Mutating a nanobody against a DUF4325 domain-containing protein from Clostridium gasigenes

Target sequence: MDIKVRNILGENISIEDAILLREIVRTNINTGVTIDFEGFEKISSVFLNCLLSDLINKFGREYIFKQVNVKNLSNYTDFSRVVLGTTFQ

Starting nanobody, numbered sequentially along the chain: QVQLQESGGGLVQAGGSLRLSCAASGRTLSNFFVAWFRQTPGKEREFVAAINWDGGLTLYADSVKGRLTISRGNAKNTVSLQMNVLKPDDTAVYYCAAKNARSKTSYLYWGQGTQVTVSS

All structures and mutational effects described here came from computation, with none measured in an experiment.

1. With F33->I/L57->R/K104->S, predicted affinity fell below that of the starting nanobody, the first running best. In CDR1, F33 had packed against target I8 and L20, whereas L57 in CDR2 and K104 in CDR3 only grazed the target. The candidate gave no reliable pose, so its contacts were unknown, but shrinking the aromatic ring may have left that hydrophobic pair less well covered.

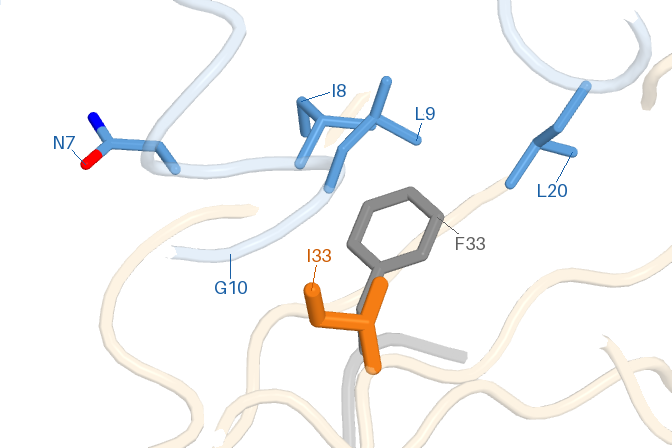
F33->I near target I8 and L20, with the old side chain gray, the new one orange and target residues blue. The close-ups each come from a single predicted structure, whose polar contacts are dashed; the text follows the consensus of the predictions, so the two can differ.

2. K99->R/K104->T was predicted to be harmful. In CDR3, K99 had formed a salt bridge with target D17, hydrogen bonded to the backbone of target L9 and N12, and packed against L9 and D17. Arginine keeps the charge, but its broad, flat tip may not fit where lysine's compact amine did. Without a dependable pose, and with a second mutation present, this remained an inference.

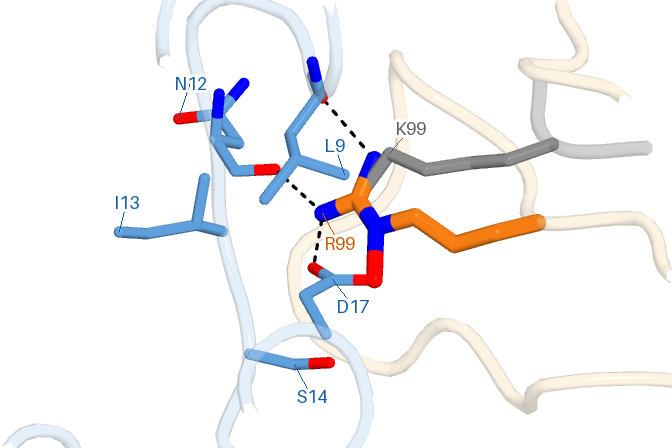
K99->R beside target L9, N12 and D17.

3. Predicted affinity fell for L59->F/S103->A/L108->D, which could not be placed with confidence. L59 in CDR2 had rested on target I8, and the backbone of S103 in CDR3 had bonded to target N12. L108, also in CDR3, had packed on target L20 and made a backbone hydrogen bond to E16. Aspartate there would replace a hydrophobic contact with a negative charge near an acidic residue, one plausible cause.

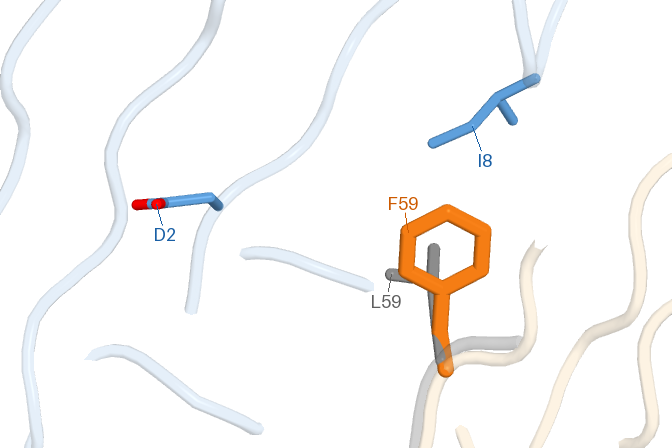
L59->F near target D2 and I8, overlaid on the earlier design's pose.

4. The pair L57->F/S106->A lowered predicted affinity and left the pose uncertain. S106 in CDR3 had hydrogen bonded to target S14 and D17, and alanine has no hydroxyl to do so. A bulky ring at binder position 57, next to target N7 and I8, could also have contributed.

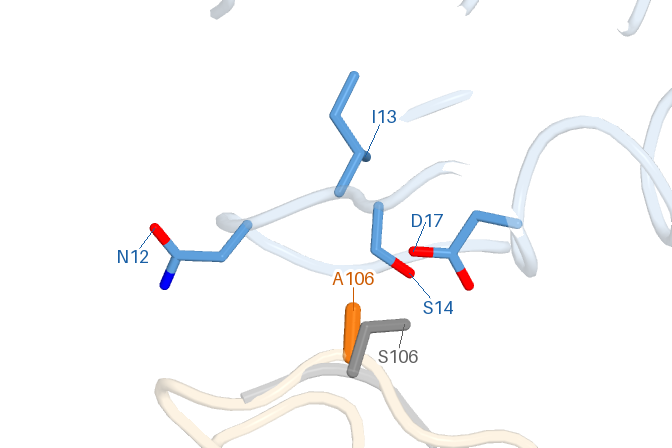
S106->A beside target S14 and D17.

5. G56->D/K104->R/Y107->K was predicted to be harmful, and no trustworthy pose emerged. G56 in CDR2 had made no steady contact, while K104 and Y107 in CDR3 only brushed target N12 and E16, respectively. These sparse contacts did not explain the result.

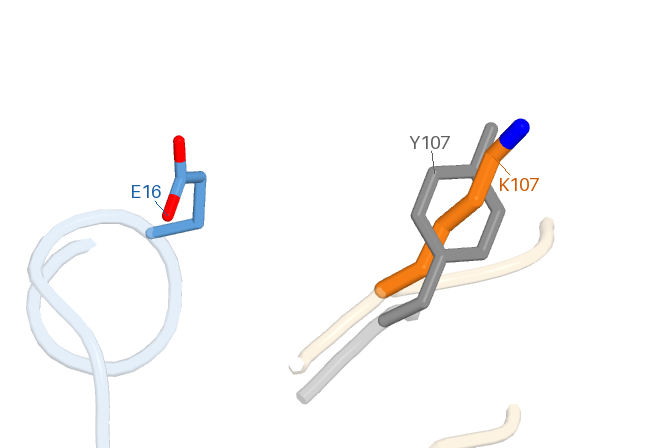
Y107->K near target E16.

6. Combining S103->H/S106->H/Y107->P reduced predicted affinity, with no convincing placement on the target. Both serines had taken part in hydrogen bonds along the target's N12 to D17 stretch. Two imidazole rings may have crowded this close approach, and proline may have distorted CDR3.

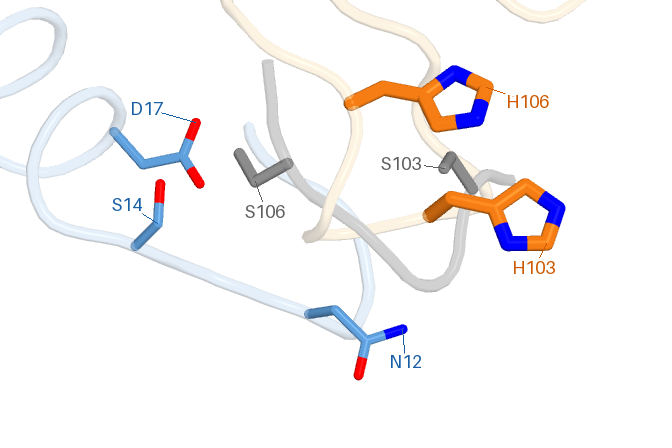
S106->H and S103->H near target N12, S14 and D17, overlaid on the earlier design's pose.

7. Predicted affinity dropped with F33->W/A101->Y/S106->R, and the pose was unresolved. All three mutations added bulk: over target I8 and L20, beside target G10 and E11, which A101 in CDR3 had only skimmed, and at target S14 and D17. Arginine could in principle pair with D17, but it may be too long for a site that serine already reached.

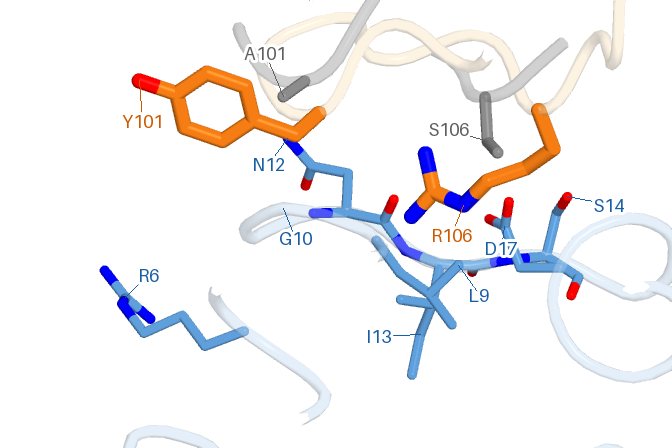
S106->R and A101->Y near target G10, S14 and D17, overlaid on the earlier design's pose.

8. A101->I alone was predicted to be harmless, leaving affinity about level. Isoleucine packed against target L9 and G10, where alanine had hardly reached the surface, and binder F33 gained contact with L9. The position evidently had room for a larger side chain, but the extra packing brought no clear benefit, and the mutation was not kept.

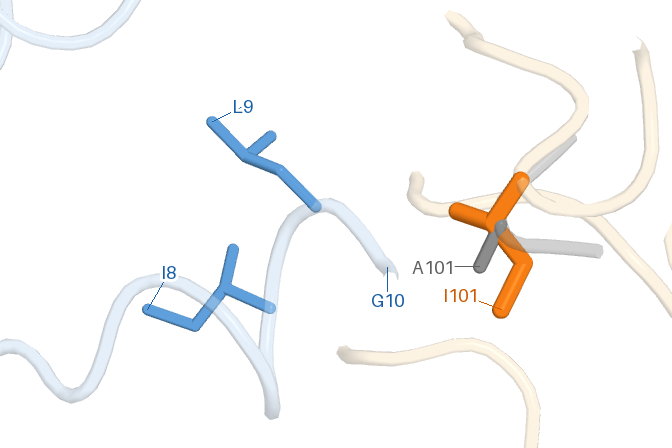
A101->I beside target I8, L9 and G10.

9. For L59->F/K99->V/S106->H, predicted affinity fell and no firm pose was found. Valine cannot supply K99's salt bridge or side-chain hydrogen bonds, and histidine replaced the small hydroxyl of S106. Both of these binder links to target D17 were thus altered together, a likely cost, although the ring at position 59 could not be ruled out.

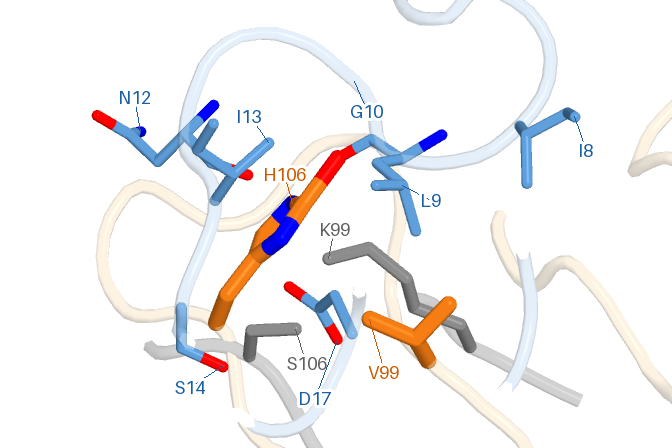
S106->H and K99->V near target L9, N12, S14 and D17.

10. On its own, Y107->P was predicted to be harmful, and it gave no reliable pose. Tyrosine had only grazed target E16, so lost contact seemed an unlikely cause. Proline restricts the backbone and removes its amide hydrogen, which may have disturbed the neighboring contacts of binder S106 and L108.

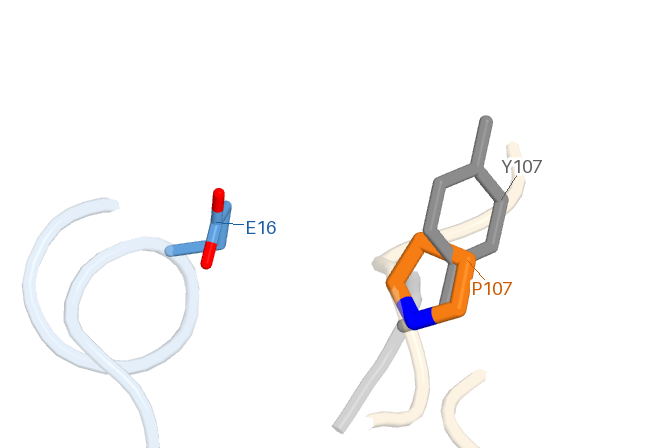
Y107->P near target E16.

11. With L57->I/A101->S, predicted affinity rose sharply, and this candidate became the running best. I57 packed against target N7 and I8, which leucine had scarcely reached, while S101 lay loosely along target I8 to E11. Binder F33 added contact with target L9, and framework residues Y60 and D62 gained hydrogen bonds to target N28. Isoleucine's earlier branching may suit this spot, but neither mutation was tested alone.

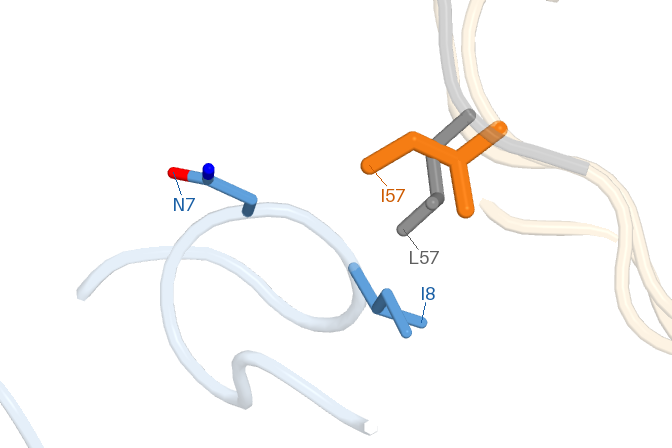
L57->I beside target N7 and I8.

12. L108->I was predicted to be helpful and was carried forward. In the running best, L108 had retained only a glancing contact with target E16. Isoleucine restored the backbone hydrogen bond to E16 and packed against both E16 and L20, suggesting that its shape seated this end of CDR3 better. Binder N52 in CDR2 gained packing on target I8 and S101 bonded to the I8 backbone, while L59 lost its contact there.

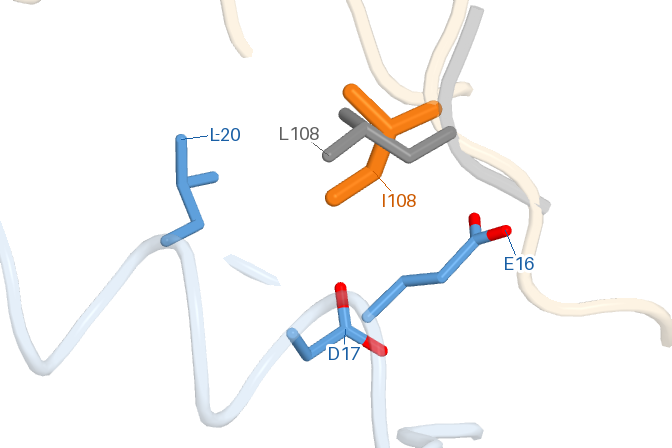
L108->I beside target E16, D17 and L20.

13. Predicted affinity fell steeply for L59->V/K99->M/S101->L, and the pose became uncertain. L59 had been packing on target M1, and S101 bonding to the backbone of target I8. Methionine is close to lysine in length but has no charged amine for target D17 or the L9 and N12 backbone. Removing polar groups at both 99 and 101 probably left the target loop short of partners.

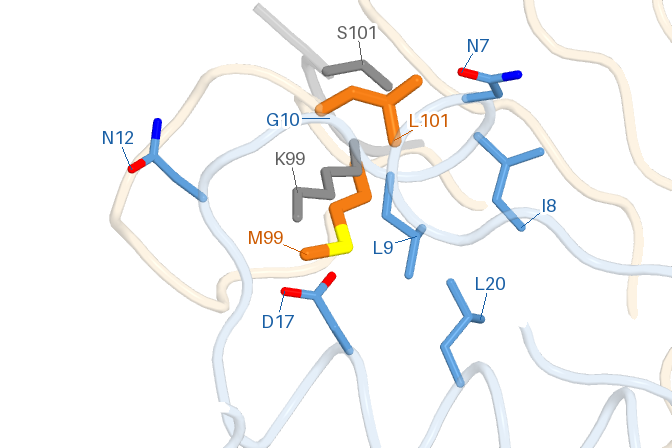
K99->M and S101->L near target I8, L9, N12 and D17, overlaid on the earlier design's pose.

14. S101->H/K104->H/Y107->K lowered predicted affinity. H101 gave up serine's bond to the backbone of target I8 and only skimmed L9 to E11. H104 and K107 stayed as marginal as their predecessors at target N12 and E16. Binder W53, L59 and S106 gained packing on target G10, I8 and S14, respectively, but this apparently did not offset the changes, which included N52 losing its packing on I8.

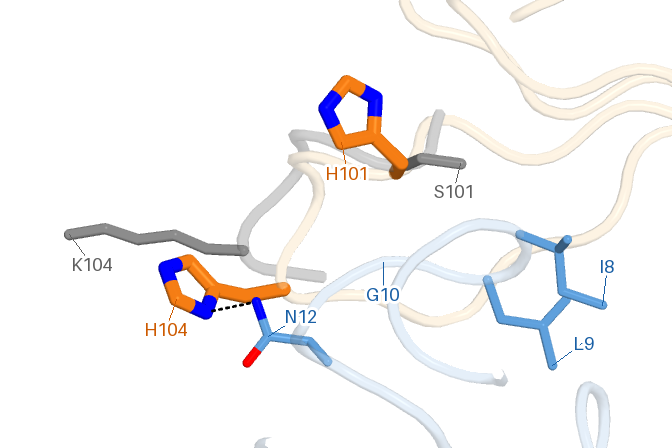
S101->H and K104->H near target I8, L9, G10 and N12.

15. N52->L/K99->Y/Y107->K was predicted to be very harmful, with no dependable pose. N52 had hydrogen bonded to the backbone of target N7 and packed on I8, and leucine can offer only the packing. Tyrosine at binder position 99 put a neutral ring where the amine had met target D17, plausibly the greater disruption.

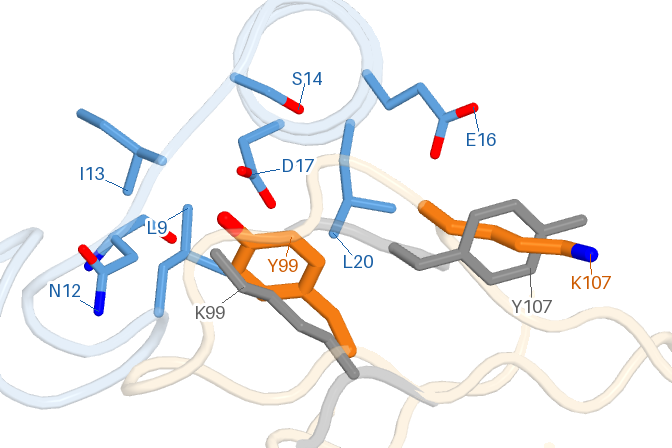
K99->Y and Y107->K near target L9, N12, E16 and D17, overlaid on the earlier design's pose.

16. Predicted affinity also fell with just S101->H/K104->H, so the decline in candidate 14 did not require K107. H101 only grazed target G10, losing the bond to I8, and H104 remained marginal at target N12. Binder L59 regained target I8, but N52 lost its packing there and I108 lost its backbone bond to target E16. Neither histidine appeared to make up for these losses.

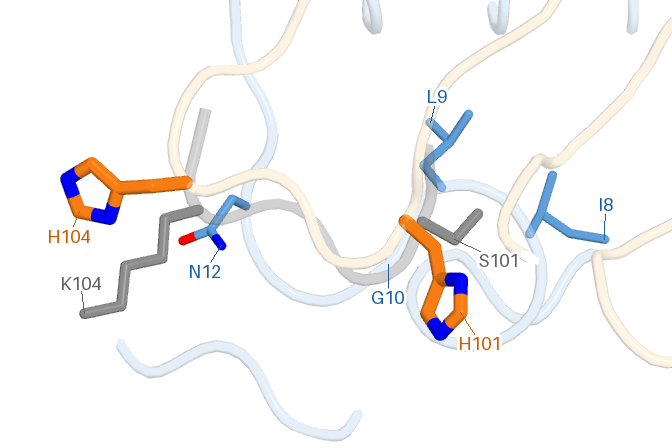
S101->H and K104->H beside target I8, G10 and N12.

17. S101->H/R102->F/Y107->K raised predicted affinity and became the running best. Here H101 packed against target N7 and G10 and hydrogen bonded to the G10 backbone, replacing serine's bond to I8. Binder S106 gained packing on target S14, while N52 lost its bond to N7 and W53 its packing on N7 and I8. F102, like the arginine before it, made no steady contact, and K107 only brushed target E16. Relative to candidate 14, keeping K104 or introducing F102 may have let the histidine settle.

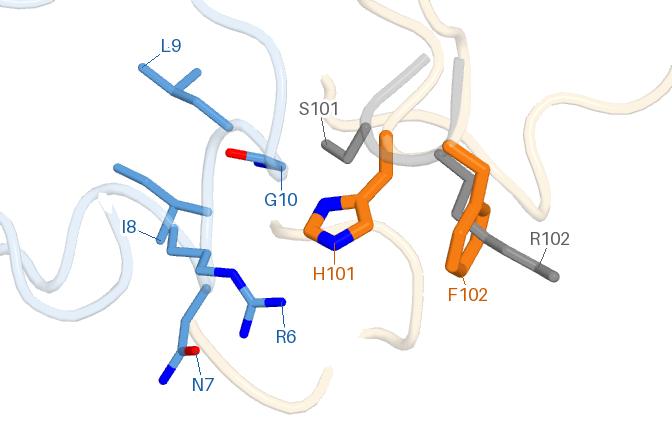
S101->H and R102->F near target N7, I8 and G10.

18. With N52->E/K99->Y/K104->R, predicted affinity plunged and the nanobody could not be placed reliably. N52 and K104 had been making only faint contact, whereas K99 still held target L9, N12 and D17. Loss of that lysine was the likeliest cause, although a new negative charge near target I8 may have added to it.

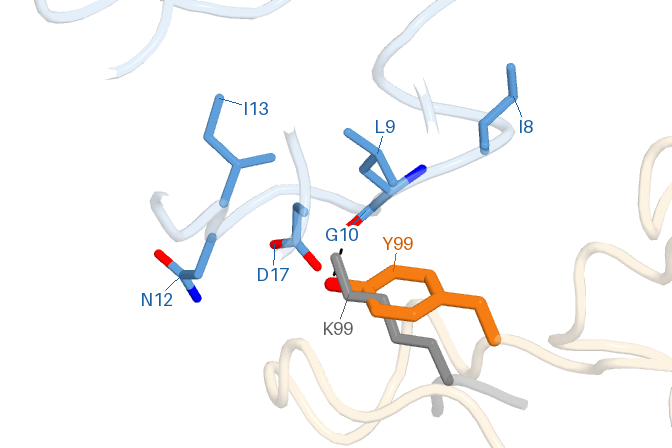
K99->Y beside target L9, N12 and D17.

19. The single mutation K104->H was predicted to be harmful. Both side chains only grazed target N12, so direct contacts did not explain the drop. Lysine's charge may complement the nearby acidic target residues, or it may support the shape of CDR3. The result suggested that H104 had also burdened candidates 14 and 16.

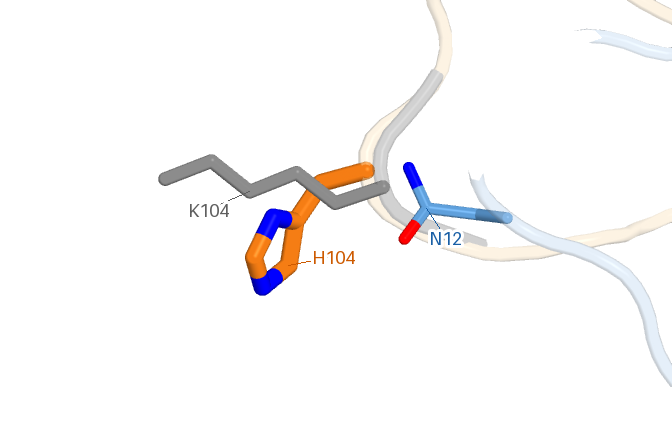
K104->H near target N12.

The best design overall was candidate 17, which carried L57->I/A101->H/R102->F/Y107->K/L108->I relative to the start and had a confidently modelled interface with far higher predicted affinity.

Final sequence: QVQLQESGGGLVQAGGSLRLSCAASGRTLSNFFVAWFRQTPGKEREFVAAINWDGGITLYADSVKGRLTISRGNAKNTVSLQMNVLKPDDTAVYYCAAKNHFSKTSKIYWGQGTQVTVSS

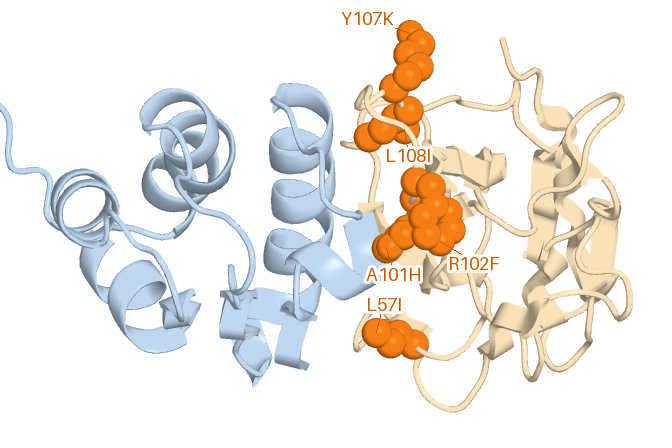
The final complex, with the target pale blue, the nanobody pale orange and side chains that differ from the start as orange spheres.

The predictions favored hydrophobic side chains over the target's nonpolar patches: binder F33 on I8, L9 and L20, I57 on N7 and I8, L59 on M1, and I108 on L20 and E16. The framework, which was never varied, extended this surface with F37 on target L20 and E23 and F47 on I24 and T27. Binder Y60 and D62 hydrogen bonded to target N28, D62 also to T31, and E44 formed a salt bridge with R26 despite lying near the like-charged E23.

Along the target loop and the adjoining D17, the predictions favored precisely placed polar groups: binder K99 for D17 and the L9 and N12 backbone, a small hydroxyl at 106 for S14 and D17, and the S103 backbone for N12. Position 101 accepted several side chains, with histidine bonding to target G10 when accompanied by F102, K104 and K107. Every candidate that replaced K99, S106, F33 or L59 lost predicted affinity, though always alongside other mutations. The clearest changes to avoid were proline at 107 and histidine at 104, each predicted to be harmful alone even though those positions hardly touched the target.